Designing an antibody Fv against ribosomal protein bS20

The target is small ribosomal subunit protein bS20 from Roseiflexus sp.: MANTKSAEKRIRANARRALRNKMYRSRVKTAIKKAERAIFAGTPNAELVREAMSLLDRAAVKGIIHKNNAARRKSRLAKKFAKATAASPS

The starting Fv, numbered sequentially along each chain, with H: and L: marking its heavy and light residues: VH: QVQLVQSGAEVKKPGASVKVSCKGSGYQFMFYSMHWVRQAPGQRLEWIGEIDADNFKTKYNQKFKGRVTLTVDISASTAYMELSSLRSEDTAVYYCARGMLINGVTFFDIWGQGTLVTVSS VL: DVVMTQSPLSLPVTPGEPASISCRSSQSLLDSNGNNYLNWYLQKPGQSPQLLIYGASNRFSGVPDRFSGSGSGTDFTLKISRVEAEDVGVYYCMQSRQTPLTFGQGTKVEIK

Predicted structure:
Amino acid sequence: MANTKSAEKRIRANARRALRNKMYRSRVKTAIKKAERAIFAGTPNAELVREAMSLLDRAAVKGIIHKNNAARRKSRLAKKFAKATAASPS
Amino acid sequence: QVQLVQSGAEVKKPGASVKVSCKGSGYQFMFYSMHWVRQAPGQRLEWIGEIDADNFKTKYNQKFKGRVTLTVDISASTAYMELSSLRSEDTAVYYCARGMLINGVTFFDIWGQGTLVTVSS
Amino acid sequence: DVVMTQSPLSLPVTPGEPASISCRSSQSLLDSNGNNYLNWYLQKPGQSPQLLIYGASNRFSGVPDRFSGSGSGTDFTLKISRVEAEDVGVYYCMQSRQTPLTFGQGTKVEIK
């Protein structure tokens, strides 16, 4: 560590990253819940599912969540969606 | 309703600069990338670059590097593309497009209406 | 740069006929997980491009089921099972495997 100025800059950068990561995790959680609520209400919505999938993949690419976690969550959501659209043929 | 609304047409002289705006609505701007694509008359679509709205990281098509600057104003939900040292061959319709990412595949799900930039002497 | 080549460049059709558009890339668009980085767009006369297919074969929301995409690696096809009058315009493939993102030349579909 070169000096106190360098340490302070690193602290501010870590704080910005932590806030960004928290916002991403919250957005992902909300997007998944929205897609699942539509599924459980009998009105599955492909756009909500697609948005949740995209946010999971973006979070994984940014290192906010592990890629295996993202893959697991996408798989679970996809299975719920597929089951709901098969059970309510339209 | 997710929309991208661009600024109006521009007429410029060679050597000038242009700055096109793209306002997003109906979604949380910081969670998506914004891409810029142009189309010269009768030509194919040409990718200019992208900006990630949460960290402001950019990638540019090397064809435009040094002349193009992409920025965002998160509080205004607006992206900007500035192209400098304009030439007549820069006459084109300029589009902004929201980037989606699924299974590693980037695609543009929402496009702005386009902004005609005419460069003439 | 990845070069994208479409054929044909002009495709006159009679309404109700099938249409098929080919797109080839100079490099493979297939990743190790089996995902193809190839998308299809339609630009109707006087309009912005609109997404039809992403990831080679996934039909986007609101796109009629007469549109289908297939192919892998370097060879991709967009098919329209029965062309309708509103399907006229220029069709573009786009690769997103590498920057710069690149488009094909376009295929103009028109009523003959």

All structures and binding outcomes here come from computation, and none has been measured in an experiment.

1. Problem: What happens when H:M30F in CDR-H1 is combined with H:L101I and H:N103D in CDR-H3? Solution: The set is predicted to be neutral, so the starting design remains the parent, the best design so far. H:Phe30 reaches beyond target Met23 to Arg20 and Tyr24, but H:Ile101 gives up packing against target Asp57, Arg58 and Val61. H:Asp103 forms a salt bridge with target Lys74 while sitting near the like charge of Asp57. Gains and losses may cancel.

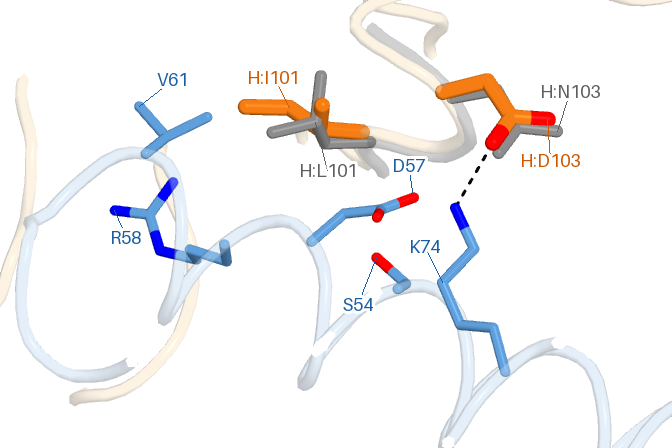
H:L101I and H:N103D beside target Ser54, Asp57, Arg58, Val61 and Lys74, with old side chains gray, new ones orange and target residues blue. The close-ups each come from a single predicted structure, whose polar contacts are dashed; the discussion ignores those that don't recur across predictions.

2. Problem: How does H:F31V, a smaller hydrophobic residue in CDR-H1, fare? Solution: Predicted affinity falls sharply, and the parent stays. H:Phe31 lies against target Met23, Tyr24, Arg27 and Leu55, and its backbone hydrogen-bonds to Arg58. The candidate cannot be placed reliably on the target. A short, branched valine probably cannot fill the space the ring occupies.

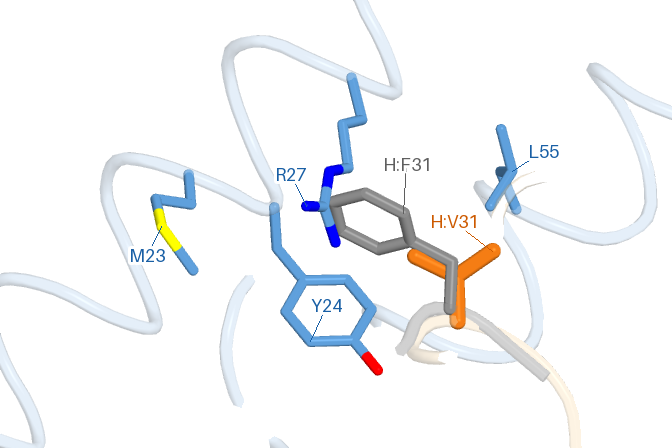
H:F31V with target Met23, Tyr24, Arg27 and Leu55.

3. Problem: What does L:F60K do in CDR-L2? Solution: Predicted binding hardly changes, and the mutation is left behind. L:Phe60 rests against target Arg50, which the lysine only grazes. Several heavy-chain contacts also shift, with H:Asp54 gaining a salt bridge to target Arg20 and H:Asp52 losing its bridge to Arg58. The light-chain ring appears dispensable.

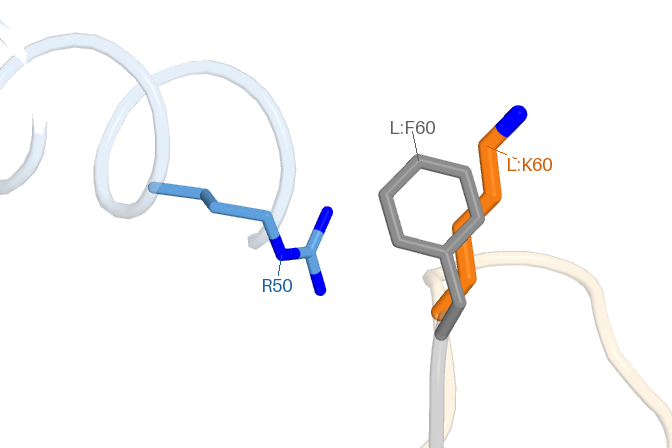
L:F60K beside target Arg50.

4. Problem: What comes of H:M30F and H:S33P in CDR-H1, together with L:D31S in CDR-L1? Solution: Predicted binding is stronger, and this candidate becomes the parent. H:Phe30 covers target Arg20, Met23 and Tyr24, where methionine meets only Met23. H:Pro33 packs against target Arg58, which serine scarcely reaches. Light-chain position 31 makes no lasting contact in either form. Broader CDR-H1 packing is a plausible cause, though no single mutation can take the credit.

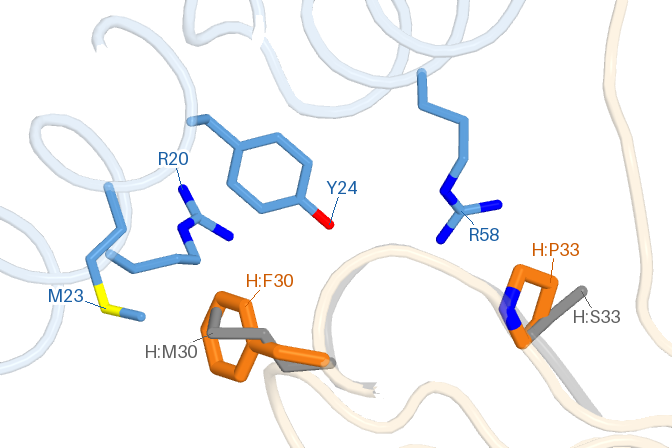
H:M30F and H:S33P with target Arg20, Met23, Tyr24 and Arg58.

5. Problem: How does CDR-H3 respond to a negative charge, H:M100D? Solution: The mutation is predicted to be deleterious and is dropped. H:Met100 packs against target Ser54, whereas aspartate hydrogen-bonds to it and pairs with Arg58. Meanwhile H:Phe31 loses target Met23 and Leu55, and H:Tyr32 loses its hydrogen bond to Glu51. The new polar contacts seem not to repay the disturbance to CDR-H1.

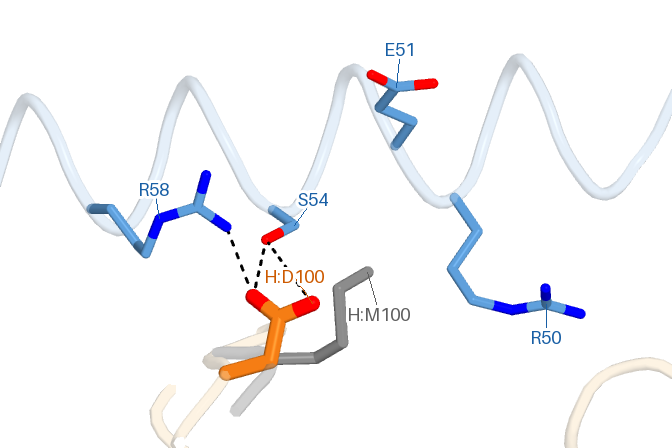
H:M100D among target Arg50, Glu51, Ser54 and Arg58.

6. Problem: What follows from H:Y32F, which removes a hydroxyl in CDR-H1? Solution: Predicted affinity holds level, so the parent is kept. The hydrogen bond to target Glu51 goes, but the ring now meets target Leu55, and H:Arg98 forms a salt bridge with Glu51. These replacements may make up for the hydroxyl.

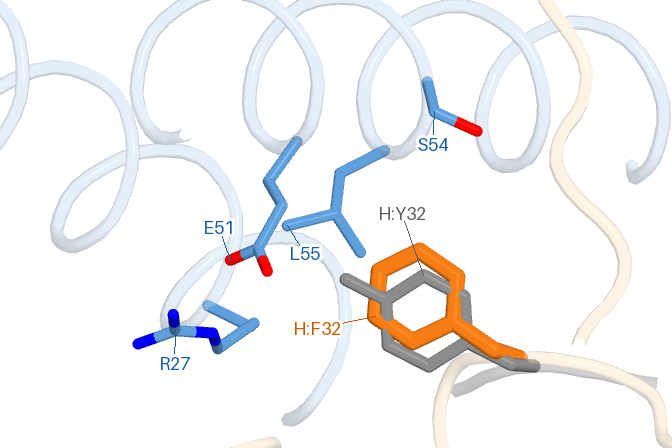
H:Y32F near target Arg27, Glu51, Ser54 and Leu55.

7. Problem: What is the effect of H:P33E in the same loop? Solution: It is predicted to be neutral, and proline stays. Packing against target Arg58 becomes a salt bridge with it. Arginine offers both a hydrocarbon stem and a charged tip, and engaging it either way appears to serve about equally here.

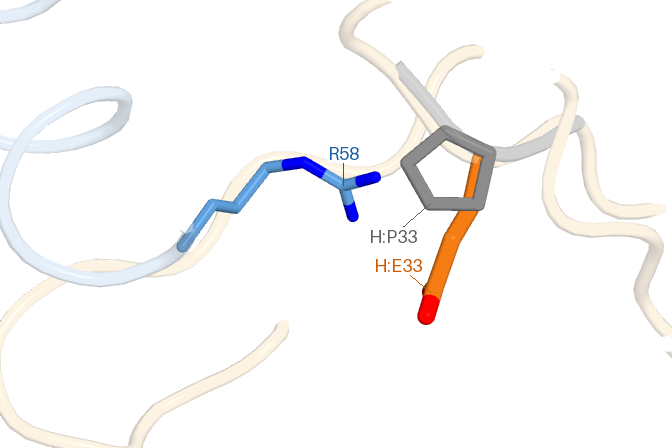
H:P33E beside target Arg58.

8. Problem: How do H:M100D, H:L101K and H:I102V fare together in CDR-H3? Solution: Predicted binding is much weaker, and the set is discarded. In the parent, these hydrophobic residues lie along the target helix that carries Arg50, Ser54 and Val61. The candidate has no dependable pose, so its contacts cannot explain the result. H:M100D is already predicted to be deleterious alone, and lysine near target Arg58 may add repulsion.

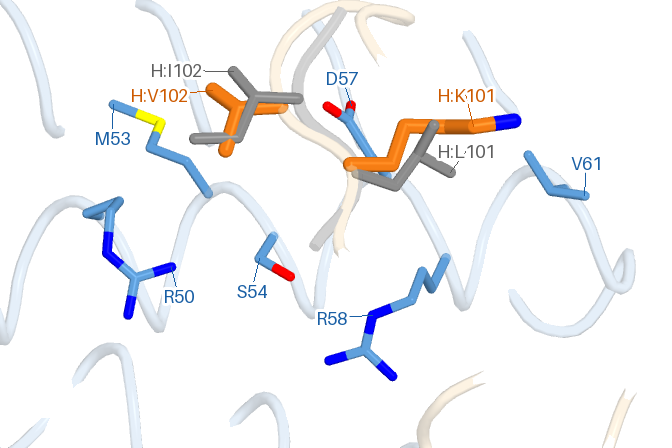
H:L101K and H:I102V with target Arg50, Met53, Ser54, Asp57, Arg58 and Val61.

9. Problem: What does H:I102L, a swap between isomers in CDR-H3, do? Solution: Predicted affinity rises, making this the new parent. H:Leu102 keeps the packing against target Arg50 and exchanges Ser54 for Met53. Leucine branches farther from the backbone than isoleucine, which probably helps it reach this more hydrophobic partner.

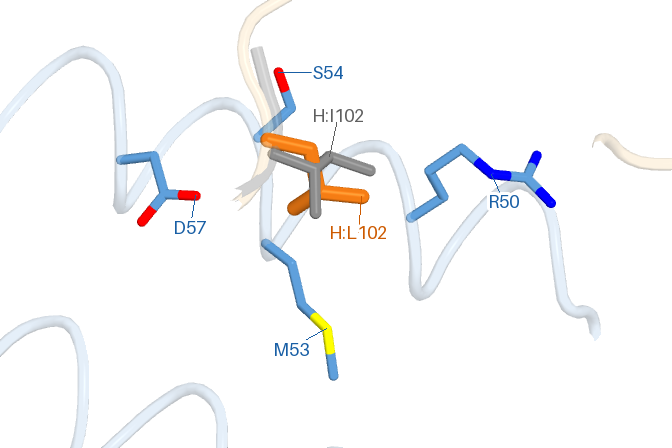
H:I102L with target Arg50, Met53, Ser54 and Asp57.

10. Problem: What happens with H:F30D and H:Y32N in CDR-H1, plus L:S61E in CDR-L2? Solution: The combination is predicted to be strongly deleterious, and the parent stands. H:Asp30 trades packing across target Arg20, Met23 and Tyr24 for a salt bridge to Arg27, and H:Asn32 lacks the bond to Glu51. L:Glu61 turns a hydrogen bond with target Arg50 into a salt bridge and touches Ala46. H:Phe31 also loses target Met23 and Tyr24, suggesting that charge pairs are a poor substitute for aromatic packing on this patch.

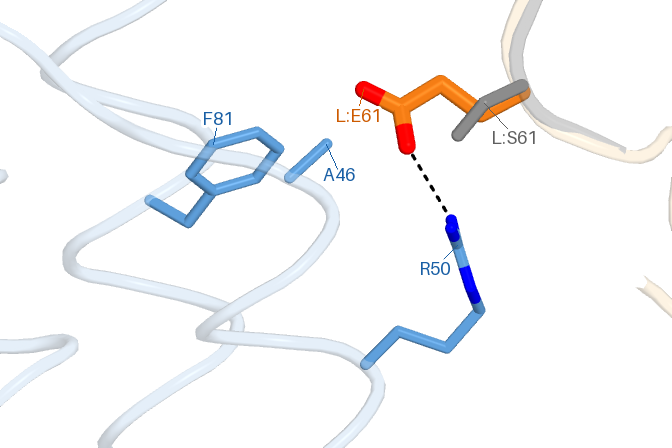
L:S61E with target Ala46, Arg50 and Phe81, the parent overlaid on the candidate's pose.

11. Problem: What results from H:D54L in CDR-H2, with H:M100Y and H:L101R in CDR-H3? Solution: Predicted affinity falls steeply, and none is carried forward. H:Asp54 in the parent hydrogen-bonds to target Tyr24 and pairs with Lys62, neither of which a leucine side chain can do. H:Arg101 brings positive charge to a site where leucine packs against target Asp57 and Val61, close to Arg58. With no trustworthy pose for the candidate, these remain only possible causes.

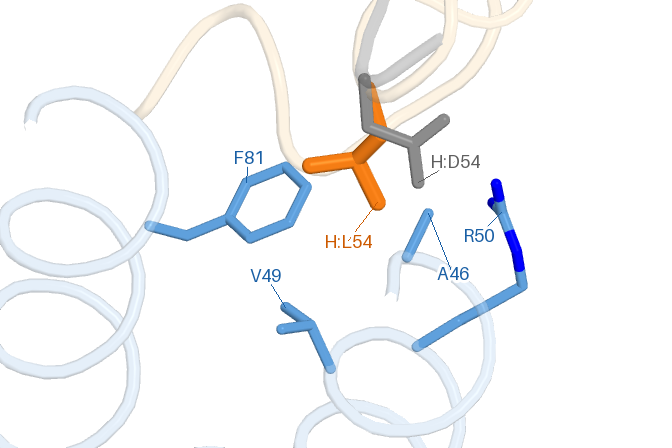
H:D54L with target Ala46, Val49, Arg50 and Phe81, the parent overlaid on the candidate's pose.

12. Problem: How does H:P33A in CDR-H1 fare alongside H:M100D and H:L102V in CDR-H3? Solution: Predicted binding is far weaker, so the parent is unchanged. H:Ala33 loses target Arg58, and H:Val102 meets Ser54 in place of Arg50 and Met53. H:Asp100 pairs with target Arg50 and Arg58 and hydrogen-bonds to Ser54, yet H:Phe30 and H:Phe31 both lose some packing. As in candidate 5, aspartate here accompanies a loosened CDR-H1, although the smaller side chains may share the blame.

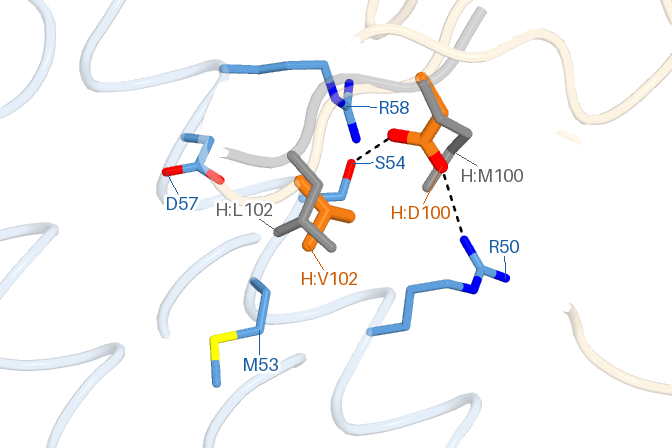
H:L102V and H:M100D with target Arg50, Met53, Ser54, Asp57 and Arg58.

13. Problem: How does H:F31W, a larger aromatic residue in CDR-H1, fare? Solution: It is predicted to be strongly deleterious, and phenylalanine stays. Tryptophan keeps the same target partners, but neighbouring H:Phe30 loses its hold on target Arg20, Met23 and Tyr24. The bigger ring probably displaces its neighbour, a cost that the mutated residue's own contacts do not reveal.

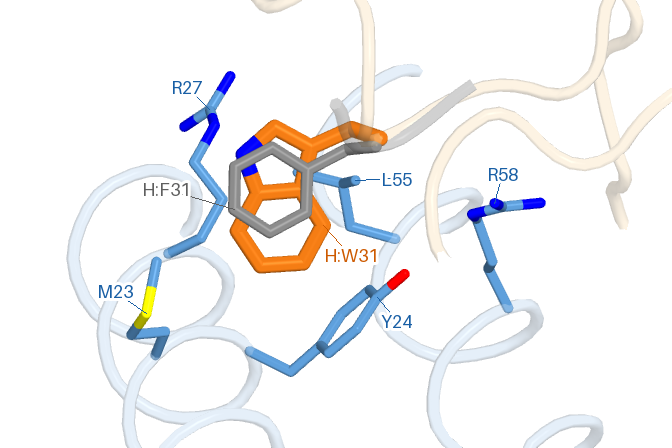
H:F31W among target Met23, Tyr24, Arg27, Leu55 and Arg58.

14. Problem: What does H:Y32N do by itself? Solution: Predicted binding is about the same, and the parent is retained. Asparagine makes no stable target contact, while H:Arg98 again takes over target Glu51, as in candidate 6. Tyrosine thus seems replaceable, and its loss alone is unlikely to explain candidate 10.

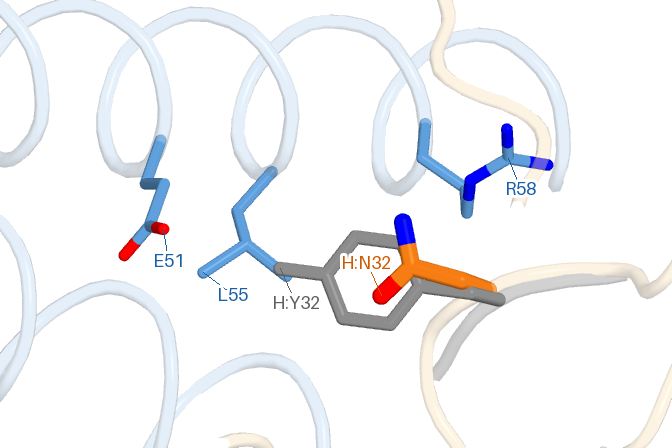
H:Y32N near target Glu51, Leu55 and Arg58.

15. Problem: What does H:Y32R do at the same position? Solution: Predicted affinity rises slightly, and the candidate becomes the parent. The hydrogen bond to target Glu51 is replaced by a salt bridge. H:Met100 settles against target Arg50 and Ser54, while H:Pro33 loses its packing on Arg58. Matching the glutamate's charge plausibly supplies the small gain.

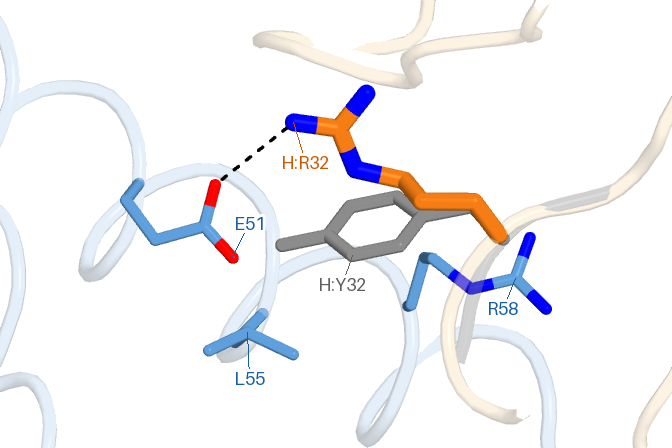
H:Y32R near target Glu51, Leu55 and Arg58.

16. Problem: What comes of H:M100W in CDR-H3? Solution: Predicted binding is weaker, so methionine stays. Tryptophan keeps target Arg50 and Ser54 and adds Glu51, while H:Asp54 loses packing against target Lys62. The contacts, mostly gains, do not readily explain the decline, though the rigid ring may fit less comfortably than flexible methionine.

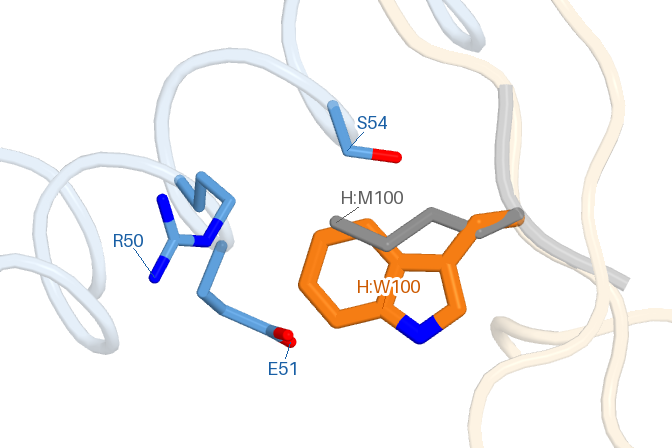
H:M100W with target Arg50, Glu51 and Ser54.

17. Problem: What is the effect of H:F30M in CDR-H1, H:M100P in CDR-H3 and L:R97I in CDR-L3? Solution: Predicted affinity falls a long way, and the parent remains. No reliable pose emerges, so the cause is uncertain. The set removes the ring that covers target Arg20, Met23 and Tyr24, and proline may distort the loop facing Arg50 and Ser54. L:Arg97 has no persistent target contact to lose.

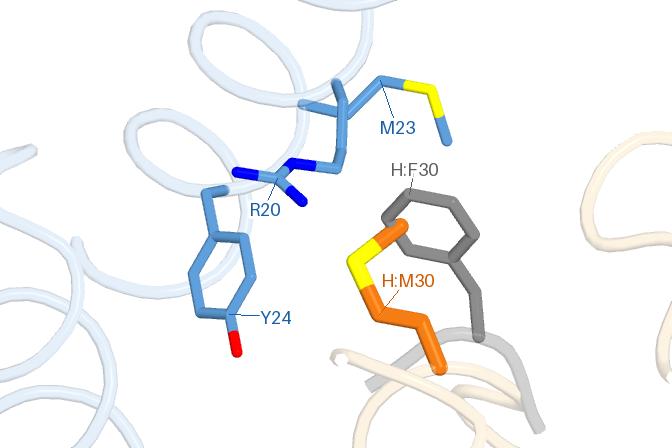
H:F30M with target Arg20, Met23 and Tyr24.

The best design overall is candidate 15, which carries H:M30F, H:Y32R, H:S33P, H:I102L and L:D31S. Its predicted binding is far stronger than that of the starting design, and its interface is modelled with confidence.

Final design: VH: QVQLVQSGAEVKKPGASVKVSCKGSGYQFFFRPMHWVRQAPGQRLEWIGEIDADNFKTKYNQKFKGRVTLTVDISASTAYMELSSLRSEDTAVYYCARGMLLNGVTFFDIWGQGTLVTVSS VL: DVVMTQSPLSLPVTPGEPASISCRSSQSLLSSNGNNYLNWYLQKPGQSPQLLIYGASNRFSGVPDRFSGSGSGTDFTLKISRVEAEDVGVYYCMQSRQTPLTFGQGTKVEIK

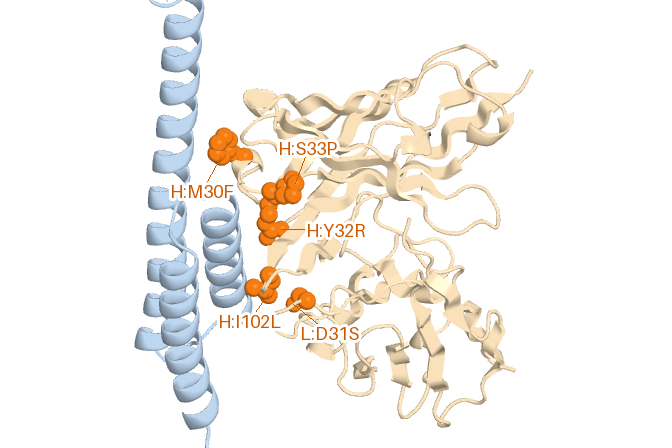
The whole final complex, with the target pale blue, the binder pale orange and side chains that differ from the start as orange spheres.

On this helical target, the predictions favor aromatic packing from CDR-H1. H:Phe30 covers target Arg20, Met23 and Tyr24, while H:Phe31 shares that patch and extends to Arg27 and Leu55. Size appears critical at H:Phe31, where both valine and tryptophan greatly weaken predicted binding. In CDR-H3, the predictions favor nonaromatic hydrophobic side chains: H:Met100 against target Arg50 and Ser54, H:Leu101 against Asp57, Arg58 and Val61, and H:Leu102 reaching Met53.

Around this packing, the favored design matches the target's polar groups. H:Asp52 and H:Asp54 pair with target Arg58 and Lys62, and H:Asn103 hydrogen-bonds to Asp57 and Lys74, though none of these binder residues is tested alone. H:Arg32 offers a slight predicted advantage opposite target Glu51. There is also some freedom, since H:Pro33 can give way to glutamate and L:Phe60 to lysine.

The predictions argue against resizing H:Phe31, replacing H:Met100 with aspartate or tryptophan, and adding salt bridges at the expense of CDR-H1 packing, however inviting the target's many arginines look.